# Mutating a minibinder against dynein light chain

The binder covers a patch of beta sheet on dynein light chain, along with an adjoining loop and the edge of a helix. The middle of this surface is largely hydrophobic, with polar and charged groups around its rim.

Target sequence: MASPLGIPVIIGGYHASVTMSDRKAVIKNADMSEDMQQDAVDCATQAMEKYNIEKDIAAYIKKEFDKKYNPTWHCIVGRNFGSYVTHETKHFIYFYLGQVAILLFKSG

Starting binder, 94 residues: DDLDEELEELEEDIEDGKIYIFVRLRQGGEEKRIRMVLDAEGLSLEDIYDFFLQLVDSMEESYDNIIQISVYFIKDGKLRSFVRDENGNIFIYQ

In silico complex, binder last:
Amino acid sequence: MASPLGIPVIIGGYHASVTMSDRKAVIKNADMSEDMQQDAVDCATQAMEKYNIEKDIAAYIKKEFDKKYNPTWHCIVGRNFGSYVTHETKHFIYFYLGQVAILLFKSG
Amino acid sequence: DDLDEELEELEEDIEDGKIYIFVRLRQGGEEKRIRMVLDAEGLSLEDIYDFFLQLVDSMEESYDNIIQISVYFIKDGKLRSFVRDENGNIFIYQ
Repeated sequence: MASPLGIPVIIGGYHASVTMSDRKAVIKNADMSEDMQQDAVDCATQAMEKYNIEKDIAAYIKKEFDKKYNPTWHCIVGRNFGSYVTHETKHFIYFYLGQVAILLFKSG
Repeated sequence: DDLDEELEELEEDIEDGKIYIFVRLRQGGEEKRIRMVLDAEGLSLEDIYDFFLQLVDSMEESYDNIIQISVYFIKDGKLRSFVRDENGNIFIYQ
């Protein structure tokens, strides 16, 4: 739930700053094309407009990426994890959308 | 036992504030491995467990033959782990 004064209110890891709908995407680490990175951010934005539960947000993103970029993608949505990630997977992005951390990667 | 083998495969010491993720799958008779290291400074034990369960759910939705899923981390000065074995049993090592 966002504060009526525009001050962030953190509930379940969700955070909005200056406005109720204003979310900043911060990509922390990515191993995929810039077009795919933009798709991940856009997809997460759409998911968070539709769903409030982290599991539902993750499922939405995974399903869209499986459809557009072929299986098999995995998405985990949670609280702020920190700043740096290393990985050994194919196609990988770790980013924030507001205060929500999103890990999206392809297995296989 | 399997935990020791995964830790030995790491080329670096386990660092506080990070989580180390190992997924072992069998697909088409071939073993596949996924290894990730995430910066998780400031996460509670519950936060890391929720991450682990989401990972398990995601792998179970996609793969029928999961050998093991494990997450290793240091919390309160102790090496801890969450493990899902090949039968779907969850173990917590504290």

The binder's second strand makes backbone hydrogen bonds with target Tyr84, Thr86 and Glu88, while its second helix lies across target His74, Ile76 and Phe105. All structures and binding effects described here are computational estimates that experiments would have to confirm. Each variant is compared with the parent sequence, meaning the best design up to that point.

1. M59F changes a methionine in the binder's second helix that rests against target His74 and Phe105. The predicted effect is positive, and the mutation enters the parent sequence. Phe59 keeps both contacts and also reaches target Ser107, so a rigid ring probably fills this aromatic patch better than a flexible chain does.

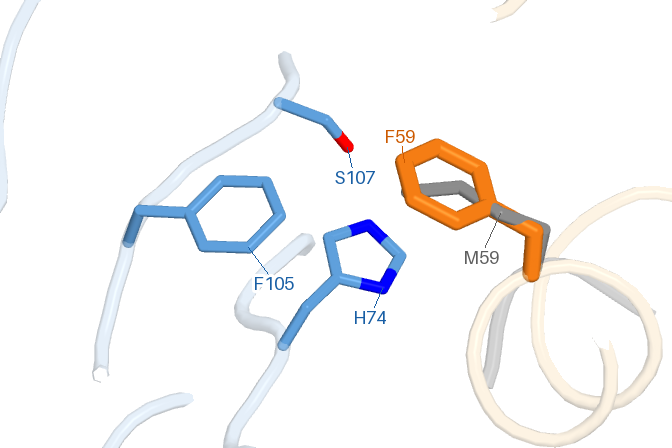
M59F beside target His74, Phe105 and Ser107, with the old side chain in gray, the new one in orange and target residues in blue. Dashes in these pictures mark polar contacts in a single prediction; the text follows the consensus of the predictions, so the two can differ.

2. F59M+Y63L removes that ring from target His74, Phe105 and Ser107 and replaces a loop tyrosine that hydrogen bonds to Ser107. The pair has a negative predicted effect and is dropped. Leu63 contacts target Thr72 and His74, but both mutated positions lose Ser107, and binder Ser58 loses its hold on His74. Gains elsewhere apparently fail to compensate, though neither mutation can be blamed alone.

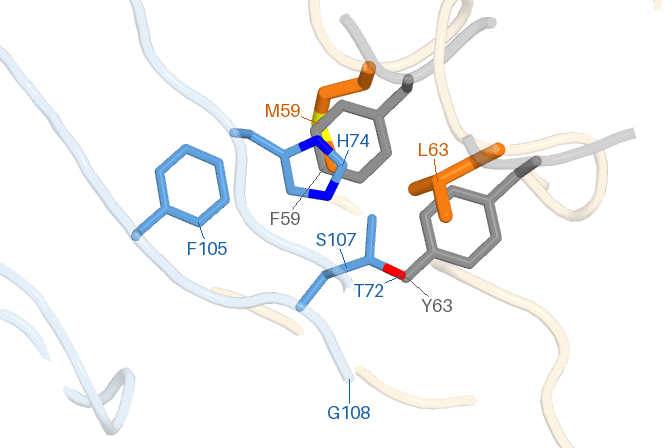
F59M+Y63L with target Thr72, His74, Phe105 and Ser107.

3. S58L replaces a second-helix serine that sits against target His74 and hydrogen bonds to it. Here the predicted effect is strongly negative, so serine stays. The binder can no longer be placed reliably on the target. Leucine cannot make the hydrogen bond and may be too bulky for so close an approach.

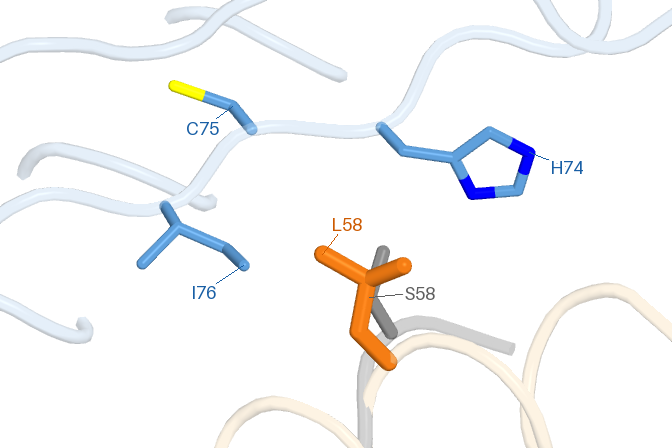
S58L near target His74, Cys75 and Ile76.

4. F51L alters a second-helix phenylalanine in contact with target Ile76, Phe81 and Leu103. Predicted binding is essentially unchanged, and the parent sequence keeps Phe51. Leucine retains Ile76 and Phe81 but loses Leu103, while binder Glu61 picks up target Lys62. A smaller hydrophobic side chain seems sufficient here.

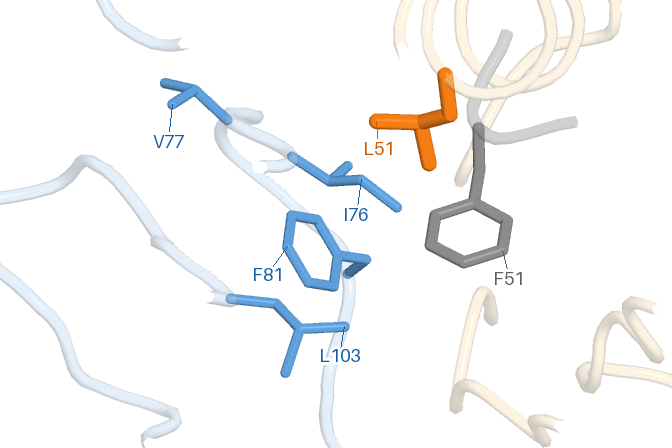
F51L among target Ile76, Val77, Phe81 and Leu103.

5. L38R puts arginine in place of a second-strand leucine that nestles against target Val85 and Leu103. The variant is discarded, with a large negative predicted effect. No dependable binding arrangement emerges, plausibly because burying a charge among those nonpolar side chains is costly.

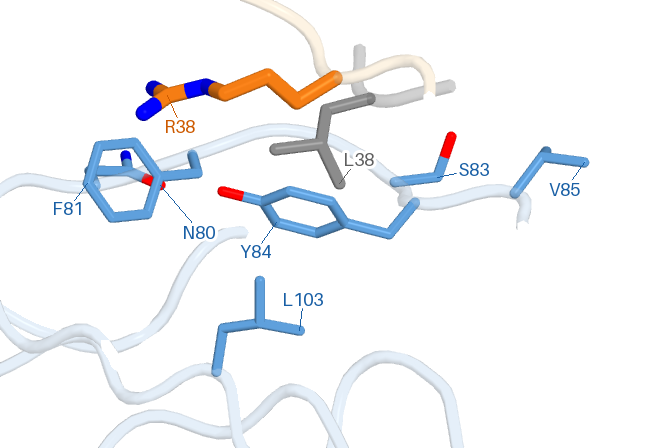
L38R with target Phe81, Tyr84, Val85 and Leu103.

6. S62Y changes a second-helix serine that only grazes target Lys62, Thr72 and His74. Its predicted effect is sharply negative, and it is not kept. The modelled complex is too uncertain to give new contacts. One reading is that serine's light touch reflects a narrow space with no room for a ring.

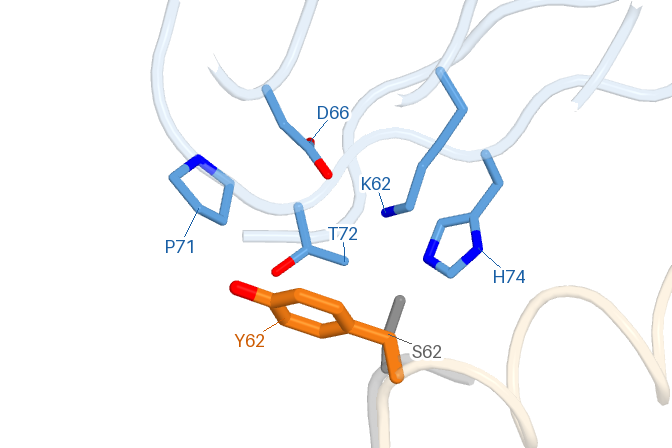
S62Y near target Lys62, Asp66, Thr72 and His74.

7. Q54K+L55E replaces neighbors in the second helix that both lean on target Ile76, with Gln54 also hydrogen bonding to the backbone of target Val77. Together they give a strongly negative predicted effect, leaving the parent sequence as it is. The binder's placement becomes uncertain. Glutamate beside a hydrophobic residue and loss of the glutamine amide are both plausible causes, which this variant cannot separate.

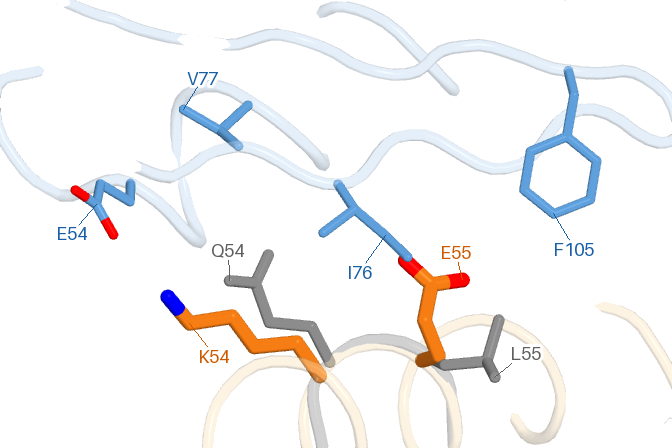
Q54K+L55E laid onto the earlier design's pose, with target Glu54, Ile76, Val77 and Phe105.

8. L55F changes just the leucine of that pair, which touches target Ile76. The predicted effect is neutral, and Leu55 remains. Phenylalanine keeps Ile76 and adds target Phe105, suggesting that the site accepts a larger hydrophobic group without benefiting from the added contact.

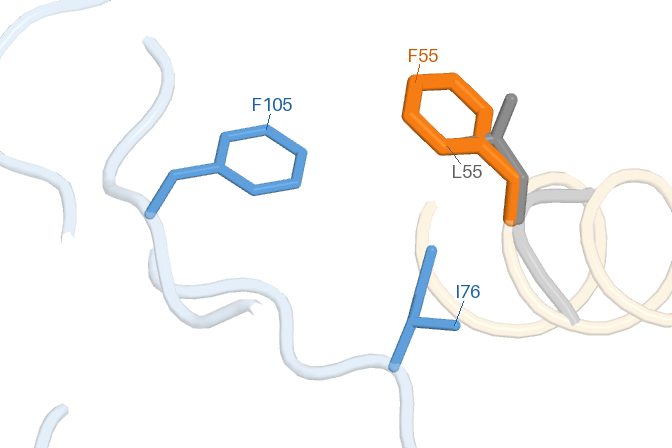
L55F beside target Ile76 and Phe105.

9. L43F+S62M mutates a loop leucine lying against target Asn80 and the serine that brushes target Lys62, Thr72 and His74. The predicted effect is heavily negative, and neither mutation is carried forward. There is no trustworthy model of the new contacts. Crowding at binder position 62 would agree with S62Y, but Phe43 could also be responsible.

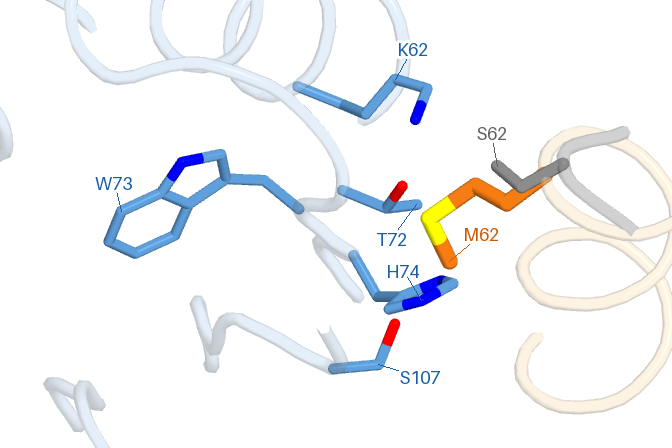
S62M, with the variant laid onto the earlier design's pose, near target Lys62, Thr72 and His74.

10. L25Y replaces a first-strand leucine that has no consistent contact with the target. The result is a positive predicted effect, and Tyr25 joins Phe59 in the parent sequence. It hydrogen bonds to the backbone of Gly108, the target's last residue, while binder Lys32 loses its bond to the backbone of target Ser107. Tyrosine's length and hydroxyl probably provide an anchor that leucine cannot.

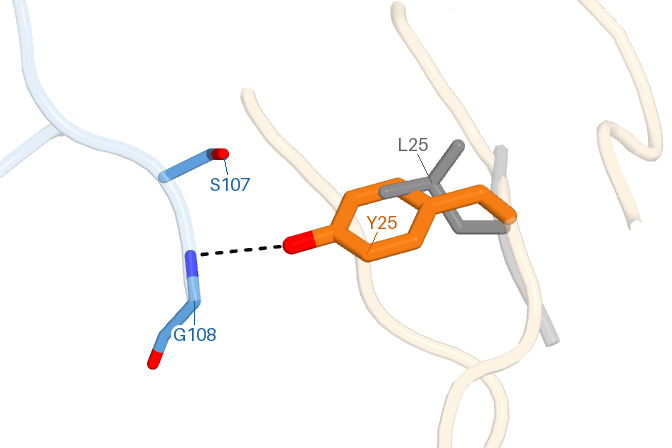
L25Y with target Ser107 and Gly108.

11. Q27H, further along the first strand, changes a glutamine that just skims target Gly108. Predicted binding hardly moves, so the parent sequence stands. Histidine makes the same marginal contact, which likely explains the indifference.

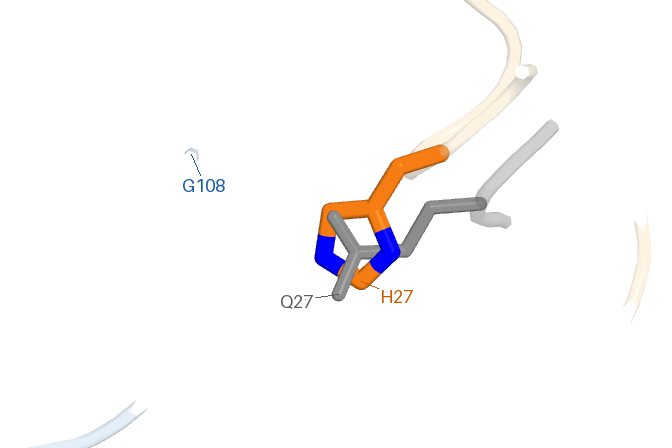
Q27H near target Gly108.

12. E86K reverses the charge of a binder loop residue that does not stably engage the target. With a neutral predicted effect, it is left out. Lysine finds no partner either, so charge here seems to matter little.

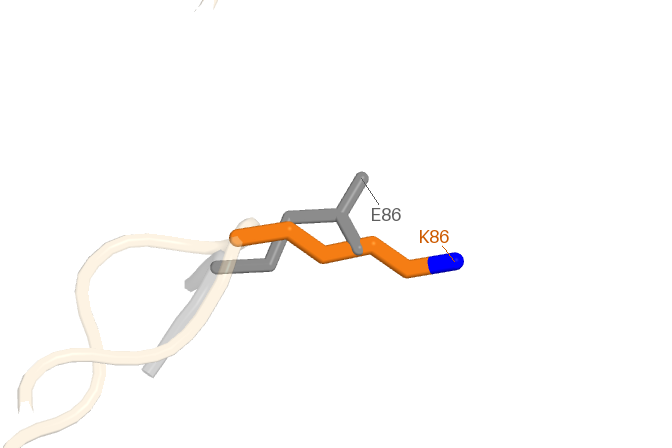
E86K, with no target residue close enough to be drawn.

13. Q27H+F51I combines the mutation at the fringe of target Gly108 with replacement of Phe51, which now contacts target Ile76 and Leu103. The predicted effect is positive, and both mutations enter the parent sequence. His27 remains marginal and Ile51 keeps only Ile76, but the wider interface shifts. Binder Lys32 bonds to the backbone of target Gly108, binder Leu38 meets target Phe81, and binder Gln54 meets target Lys55. Meanwhile, binder Arg35 and Val37 lose their backbone pairing with target Glu88 and Thr86, and binder Phe59 leaves target Ser107. Since Q27H alone is neutral, F51I is the likelier driver, possibly helped by His27. Leucine at position 51 brings no gain in an earlier parent, so isoleucine's branched shape may matter more than its size.

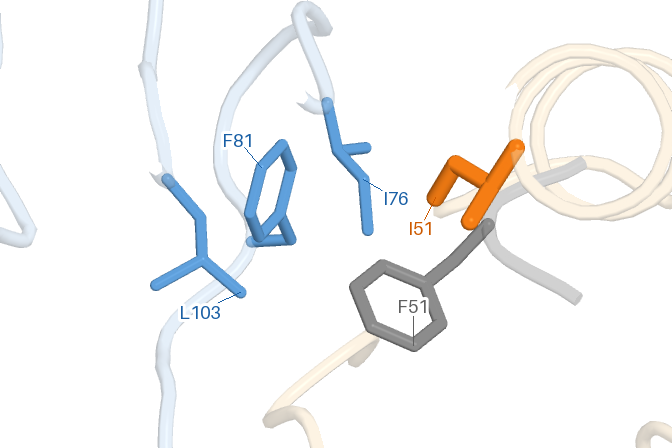
F51I with target Ile76, Phe81 and Leu103.

14. D4E lengthens an acidic side chain in the binder's first helix that has no lasting target contact. No real change in binding is predicted, and Asp4 stays. Glutamate carries the same charge and likewise remains off the interface.

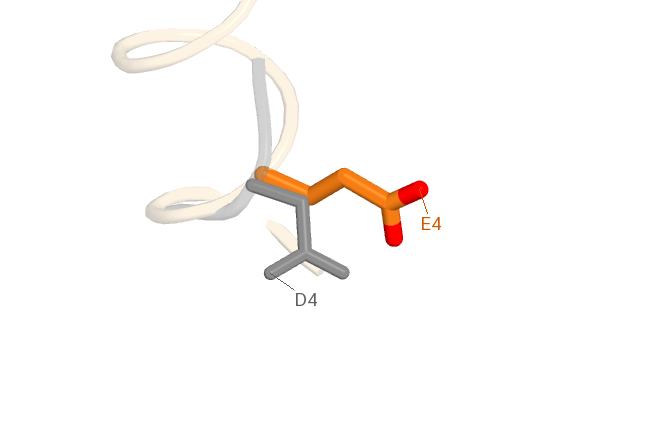
D4E, with no target residue near enough to show.

15. L3E puts a charge on the adjacent first-helix position, where leucine also lacks a regular target partner. The predicted effect is negligible, and the mutation is not adopted. Glu3 stays unengaged, and although binder Phe59 regains target Ser107, that contact appears to add little here.

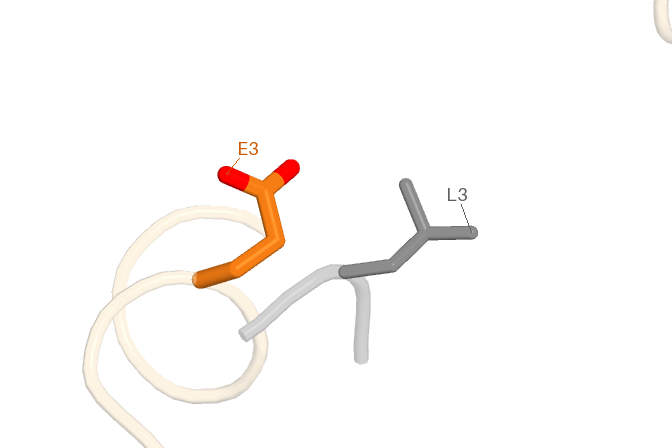
L3E, with the old binder laid onto the new pose and no target residue close enough to draw.

16. S62D replaces the second-helix serine, which in this parent hydrogen bonds to target Lys62. The predicted effect is strongly negative, so serine is retained. Aspartate forms a salt bridge with that lysine and touches target Thr72, but it also sits near the like-charged target Asp66. Some contacts appear elsewhere, while those from binder Lys32, Gln54 and Glu61 to target Gly108, Lys55 and Lys62, respectively, disappear. Repulsion may outweigh the salt bridge, and taken with the tyrosine and methionine variants, this suggests a site suited to something small and uncharged.

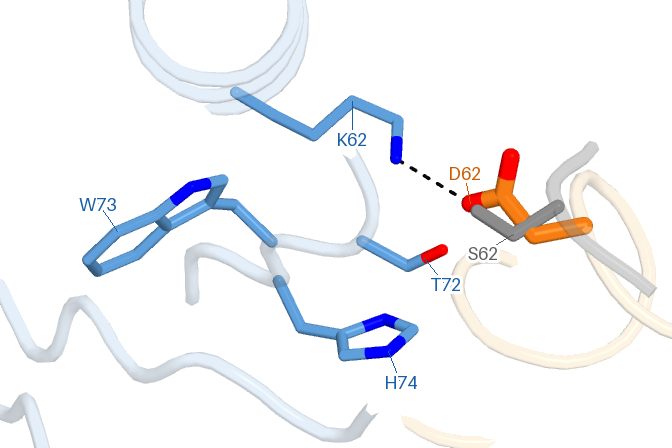
S62D beside target Lys62, Thr72, Trp73 and His74.

The best design overall is variant 13, which carries L25Y+Q27H+F51I+M59F. Its predicted binding is far better than that of the starting binder, and its interface is modelled with confidence.

Final sequence: DDLDEELEELEEDIEDGKIYIFVRYRHGGEEKRIRMVLDAEGLSLEDIYDIFLQLVDSFEESYDNIIQISVYFIKDGKLRSFVRDENGNIFIYQ

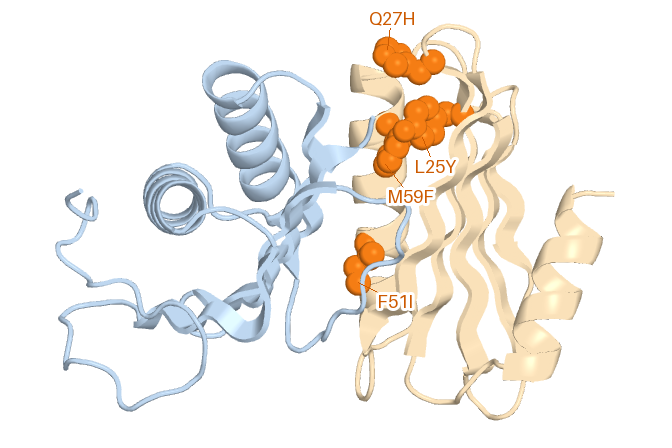
The whole final complex, with the target in pale blue, the binder in pale orange and side chains that differ from the start as orange spheres.

For this target, the predictions favor a helix with a hydrophobic face: binder Ile51 and Leu55 on target Ile76, and an aromatic Phe59 against target His74 and Phe105. Polar side chains flank that face, with binder Gln54 bonding to the backbone of target Val77, and the small Ser58 and Ser62 bonding to target His74 and Lys62. Binder Tyr25, Lys32 and Tyr63 hold the target's last two residues through further hydrogen bonds.

They also favor a strand running along the target's loop, with nonpolar binder Met36 and Leu38 against target Phe105 and Phe81. In the final model, binder Val37 and Asp39 pair with the backbone of target Tyr84 and Gly82, two residues away from their starting partners.

The predictions argue against bulk at binder positions 58 and 62, arginine at 38, aspartate at 62, and the lysine and glutamate pair at 54 and 55. The mutations at binder positions 3, 4 and 86, off the interface, make little predicted difference.